A site that mixes greasy side chains, charged groups and exposed backbone poses a chemical puzzle: a binder has to cover the nonpolar parts without stranding polar groups that were comfortable in water. That was the problem on the UPF0102 protein SAMN04515692_1176 from Actinomycetes, approached here with a 74-residue minibinder. All structures and outcomes below are predictions from a structural model, plausible but never measured.

Target sequence: MALKDELGRRGEQVAADWLQEQGYALIDRNWRCPSGELDLVLRDGCTMVFAEVKTRSSLAFGHPFEAITAEKAARLRRLAAAWCHERGPGSVEVRIDAIAVTDAWTDRPVVEHLKGIV

Starting binder: MIRRRRYRIDDLLRELEAYGPVVVRSVEWDDATETYEVTFAPASAADDKAEAARRLRAIVRVLRRLHRLRRRRR

A model of the two together, with the target as the first chain:
Amino acid sequence: MALKDELGRRGEQVAADWLQEQGYALIDRNWRCPSGELDLVLRDGCTMVFAEVKTRSSLAFGHPFEAITAEKAARLRRLAAAWCHERGPGSVEVRIDAIAVTDAWTDRPVVEHLKGIV
Amino acid sequence: MIRRRRYRIDDLLRELEAYGPVVVRSVEWDDATETYEVTFAPASAADDKAEAARRLRAIVRVLRRLHRLRRRRR
């Protein structure tokens, strides 16, 4: 198994646990369609939250949030729309978030959360 | 004991750049008020001051980029 796949799964689990501890409900995970994939789909009250998780074992090659671009954010918004079309959640507010997980292999990962990046 | 503060963008970038070793837990943009709500982690989370500073600078850089994108779309 490739180590980068394991790191990503670890970071996603850390992020999911961290959000659930704050009262988010996990709705879907690793959803795929022909145009891409969504890491986490959660509900925060009346808002459907689509969270992109960026994971690093350390800050040596830059902070995970440095990878967020306008193009990536726009793609995430389109993927969120596709998810909603498929799952039909009705009238919900949509929020696109980014979550950075660093030190992911340790027992004290660091989680940082940007809400509403688009 | 989680501290929250609300900022307009001009104040936020200036204040975050001037902060010492603080750790940001989350940042949220509010369209209605055109402000950011920042939630800080406890001061004990900033044991490594150099690392805390690196994390804060990265967050500020990303927030500047995202704010410019919001202004262009308006």

In the starting model, the binder's second strand paired with the target's strand at H113 and K115, while its second helix lay across the neighbouring surface. Each candidate carried one binder mutation and was compared with the incumbent, the best design so far.

## Candidate 1: R65I

The first mutation was R65I, and predicted binding was essentially unaffected. On the binder's second helix, arginine had hydrogen-bonded to the backbone of target I68; isoleucine rested against target A70 instead. Two salt bridges elsewhere disappeared while binder V62 reached target L114, so gains may have offset losses. The incumbent stayed.

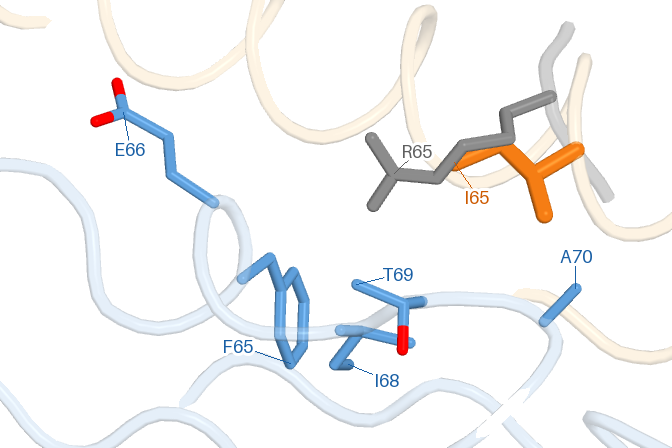
R65I, with the old side chain in gray, the new one in orange, and target residues including I68 and A70 in blue. Throughout, dashed lines are the polar contacts of just the one model drawn; only those that persist from model to model count as bonds in the text.

## Candidate 2: R55L

With R55L, the modelled binder appeared to hold the target less tightly. From the same helix, R55 had lain against target L59 and V110, hydrogen-bonded to T102, and formed salt bridges with D103 and E112. Leucine kept only L59, presumably because it has neither the reach nor the charge for the rest.

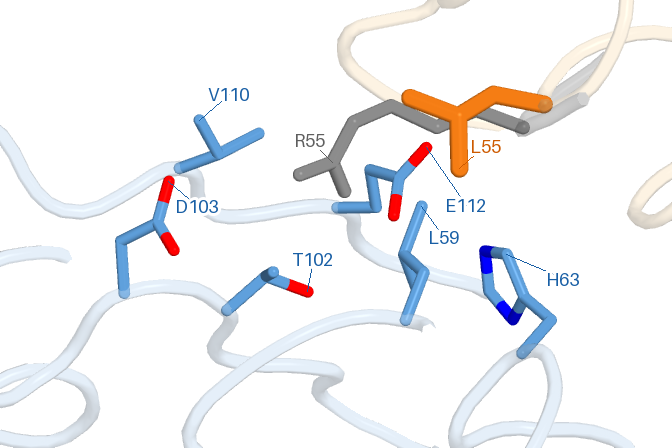
R55L near target L59, T102, D103 and E112.

## Candidate 3: R73Y

R73Y probably left predicted affinity where it was. In the binder's tail, arginine had only grazed target V118, and tyrosine found no lasting partner. There seemed to be little to lose, and the mutation was not kept.

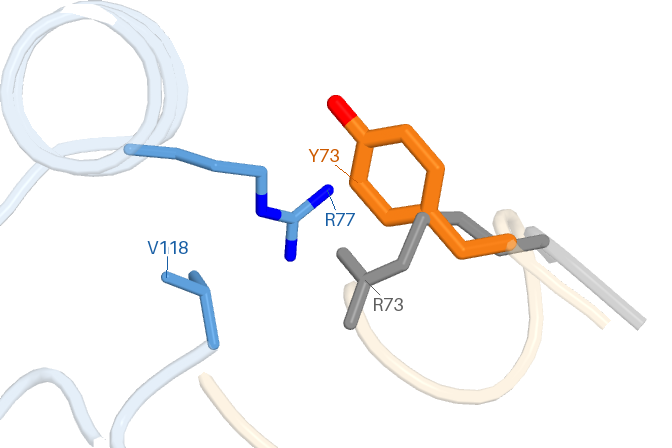
R73Y with target R77 and V118.

## Candidate 4: V62G

Predicted binding after V62G was reduced. Valine, on the binder's second helix, had nestled against target F65, which glycine hardly reached. Losing that nonpolar cover, along with glycine's tendency to loosen helices, likely outweighed new contacts made by nearby residues.

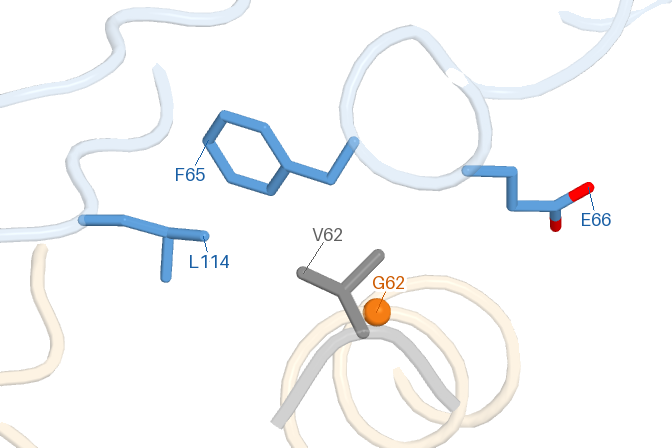
V62G beside target F65, E66 and L114.

## Candidate 5: R55Q

Next came R55Q, which sharply diminished predicted binding. The model could not place this binder reliably, so there were no new contacts to read. Glutamine can donate hydrogen bonds, but being shorter and neutral, it could not have reproduced arginine's salt bridges to target D103 and E112.

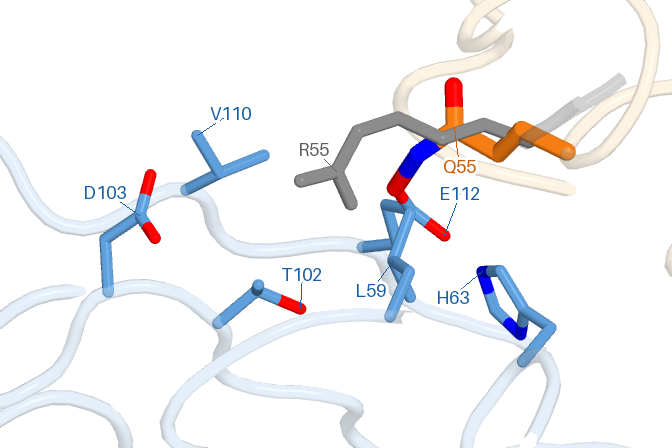
R55Q with target T102, D103 and E112.

## Candidate 6: R55Y

With R55Y, the binder was predicted to bind less tightly. Tyrosine spanned target L59, T102 and V110, covering much of arginine's footprint, but made neither its hydrogen bond nor its salt bridges. Filling the space was apparently not enough.

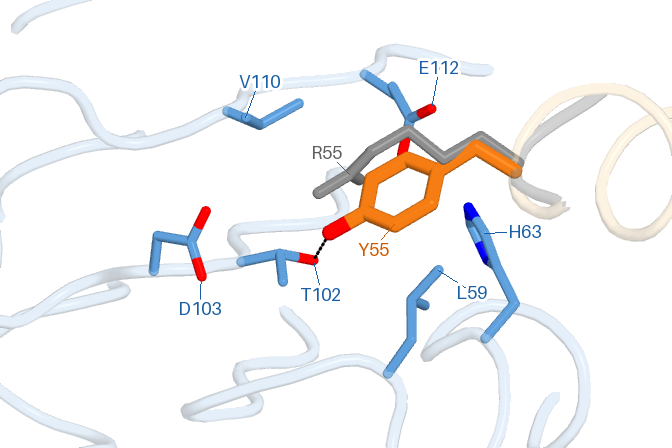
R55Y among target L59, T102 and V110.

## Candidate 7: R55I

R55I likely weakened binding in the model. Isoleucine touched target L59 and H63 but lost all of arginine's polar links, again suggesting that a hydrocarbon side chain serves only the greasy part of this patch.

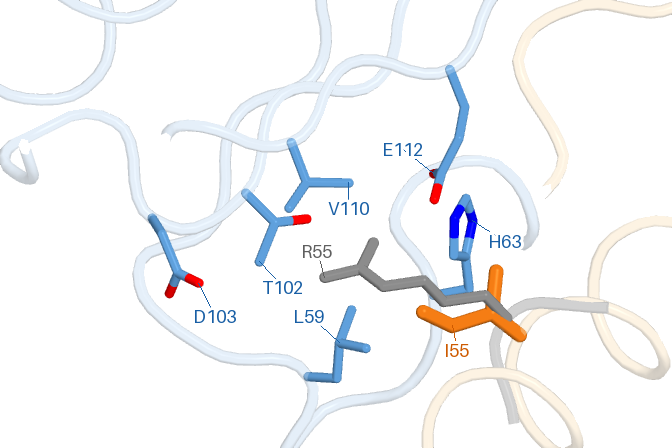
R55I near target L59, H63, D103 and E112.

## Candidate 8: R73V

Computed binding after R73V was about the same. Valine gave up the tail's faint brush with target V118, and binder R54 picked up target L59 with no evident benefit. The starting design remained the incumbent.

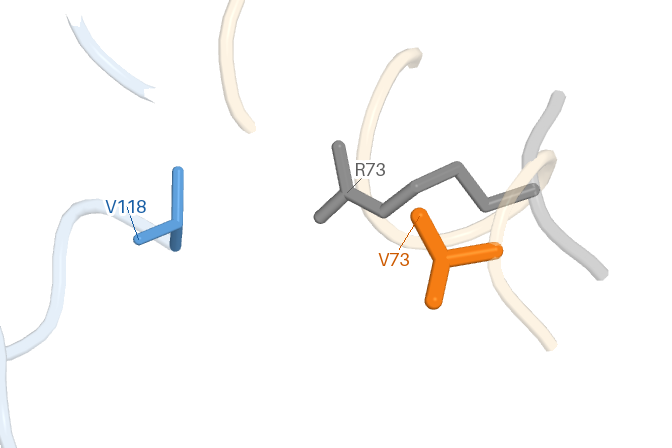
R73V with target V118.

## Candidate 9: E51A

Here the mutation was E51A, and it enhanced predicted binding. Glutamate, on the binder's second helix, had leaned on target L59 but sat close to the negative charge of target D103. Alanine gave up most of that packing and removed the charge, while binder I59 gained contact with target E112. Relief of repulsion is the likely explanation. This became the incumbent.

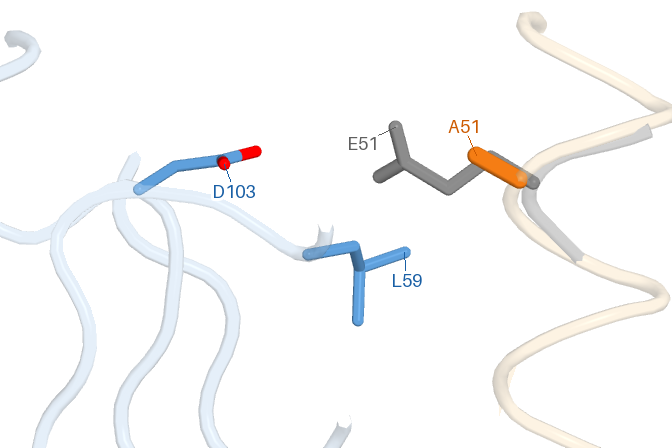
E51A beside target L59 and D103.

## Candidate 10: L69R

With L69R, the binder appeared to bind less tightly in the model. Both side chains, late in the binder's second helix, rested on target A70. The contacts alone don't explain the drop, though a charge with no new partner may suit this small nonpolar spot poorly.

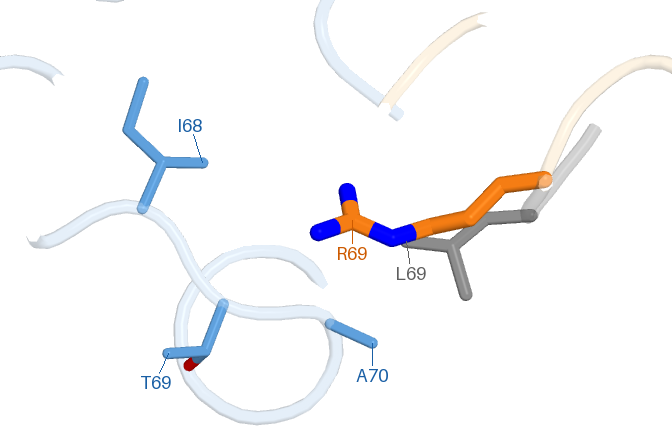
L69R near target I68, T69 and A70.

## Candidate 11: T39V

T39V probably lowered predicted affinity. Neither threonine nor valine, on the binder's third strand, made lasting contact with the target. Binder I59 slipped off target E112, hinting at an indirect shift, but the cause remained unclear.

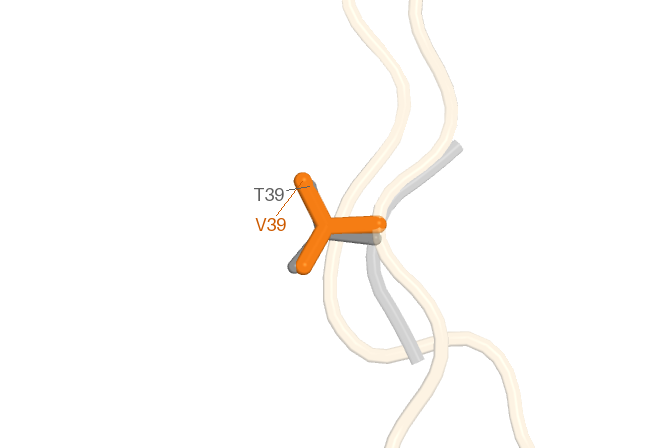
T39V, with no target residue close enough to draw.

## Candidate 12: R25Q

Predicted binding after R25Q was greatly reduced. On the binder's pairing strand, arginine had lain against target W18 and Q22 and hydrogen-bonded to the latter. Glutamine kept W18 and the backbone pairing with target H113, but lost Q22. Arginine's length or charge may matter, although so small a change in contacts hardly accounts for so large a fall.

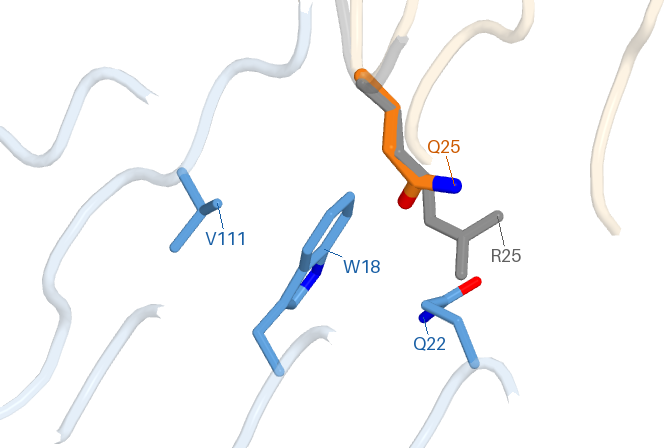
R25Q with target W18, Q22 and V111.

## Candidate 13: R55F

R55F came next, and it severely diminished predicted binding. In the incumbent, arginine touched target L59, H63, V110 and E112 and retained its three polar links. With phenylalanine, no trustworthy bound arrangement emerged, perhaps because the ring offers nothing to the acidic residues.

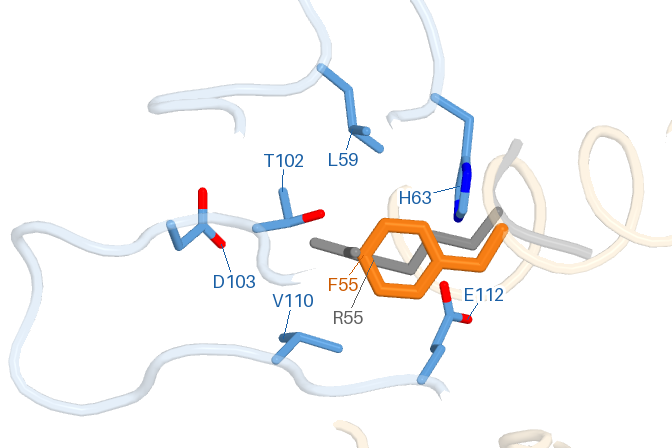
R55F with target L59, H63, D103 and E112.

## Candidate 14: A58L

With A58L, the modelled binder appeared to bind just as tightly. Leucine, on the second helix, met target H63 as alanine had. Binder D47 gained a salt bridge to target R108, but binder R55 lost packing against target H63 and E112, among other shifts. The extra bulk seemed to trade contacts, and was not kept.

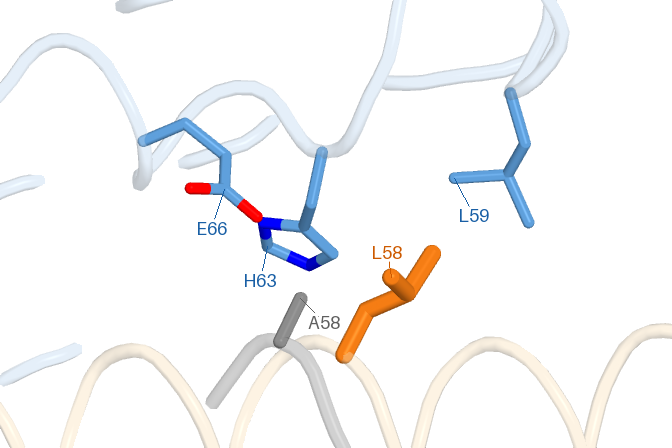
A58L beside target L59, H63 and E66.

## Candidate 15: A58R

A58R likely left predicted binding weaker. Arginine also met target H63, and binder R55 lost the same packing as with leucine. That loss alone therefore cannot explain the result; an added charge that formed no salt bridge may have made the difference.

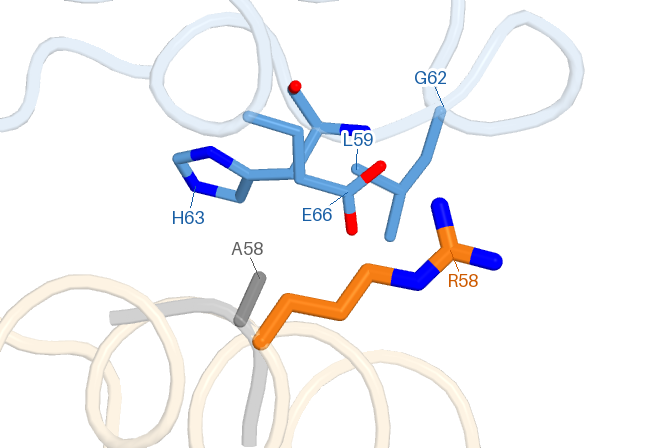
A58R near target G62, H63 and E66.

## Candidate 16: R55L

Computed binding after R55L, now on the E51A background, was much reduced. Leucine again kept only target L59, and binder I59 lost target F65. New contacts farther along the helix apparently could not replace arginine's network.

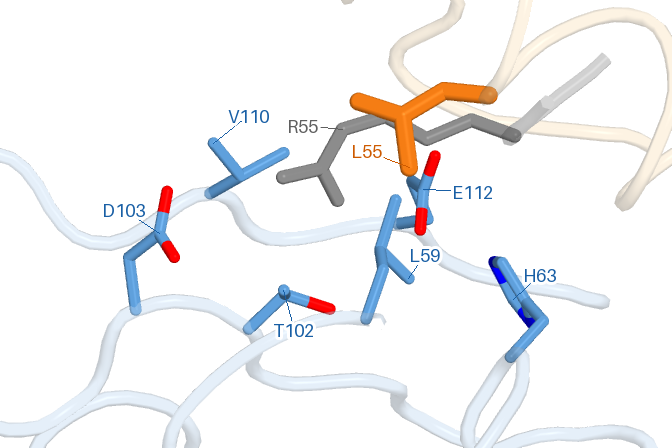
R55L with target L59, T102, D103 and E112.

## Candidate 17: L13Q

Here the change was L13Q, and predicted binding was enhanced. Neither side chain, on the binder's first helix, had a stable target contact, and the only difference elsewhere was the loss of binder R25's hydrogen bond to target Q22. The contacts don't explain the gain, which may reflect the binder's own fold. The mutation joined E51A in the incumbent.

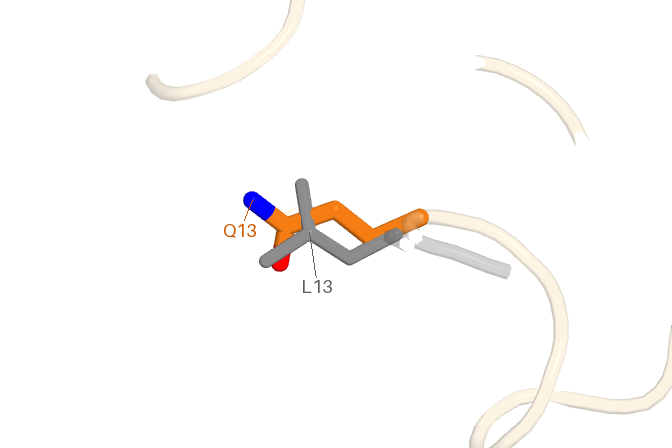
L13Q, with no target residue near enough to show.

## Candidate 18: R55F

With R55F on this incumbent, the binder was predicted to bind far less tightly. Phenylalanine settled against target L59, V110 and E112, but the hydrogen bond to T102 and the salt bridge to D103 were gone. Nonpolar packing again seemed a poor substitute.

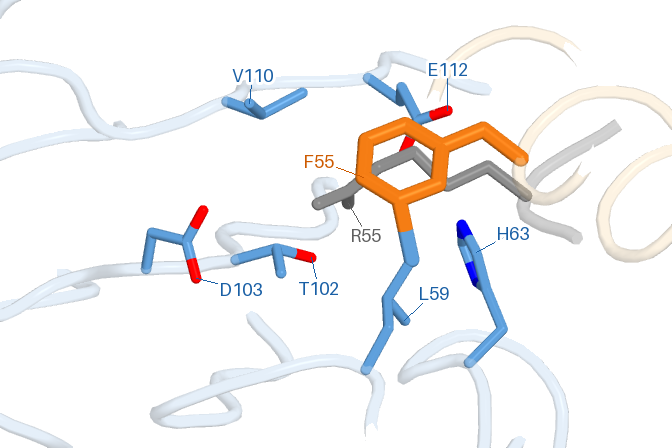
R55F among target L59, D103, V110 and E112.

## The design and its target

The best design overall was E51A/L13Q, predicted to bind far better than the start, with a confidently modelled interface.

Final binder: MIRRRRYRIDDLQRELEAYGPVVVRSVEWDDATETYEVTFAPASAADDKAAAARRLRAIVRVLRRLHRLRRRRR

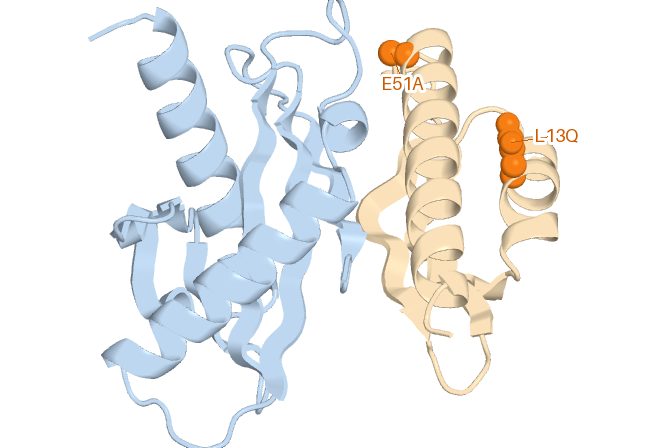
The final complex, with the target pale blue, the binder pale orange, and the E51A/L13Q side chains as orange spheres.

Above all, the predictions favored arginine at binder position 55, where a long stem can lie along target L59 and V110 while a charged tip engages T102 and D103. Every replacement tried, whether aliphatic, aromatic or neutral polar, fared worse. Nearby, at binder 51, they favored alanine over an acid facing target D103.

Along the same helix, the models preferred nonpolar cover from binder V62 on target F65 and binder L69 on target A70. Binder 58 accepted alanine or leucine, while positions 65 and 73 tolerated the swaps tried. Binder R25 and V27 supplied backbone pairing with target H113 and K115, and arginine was strongly preferred over glutamine at 25. Away from the interface, Q13 and T39 were favored for unclear reasons.

On these predictions, a binder should avoid losing the charge at 55, placing a negative charge near target D103, stripping the side chain from 62, or adding unpartnered arginines at 58 and 69.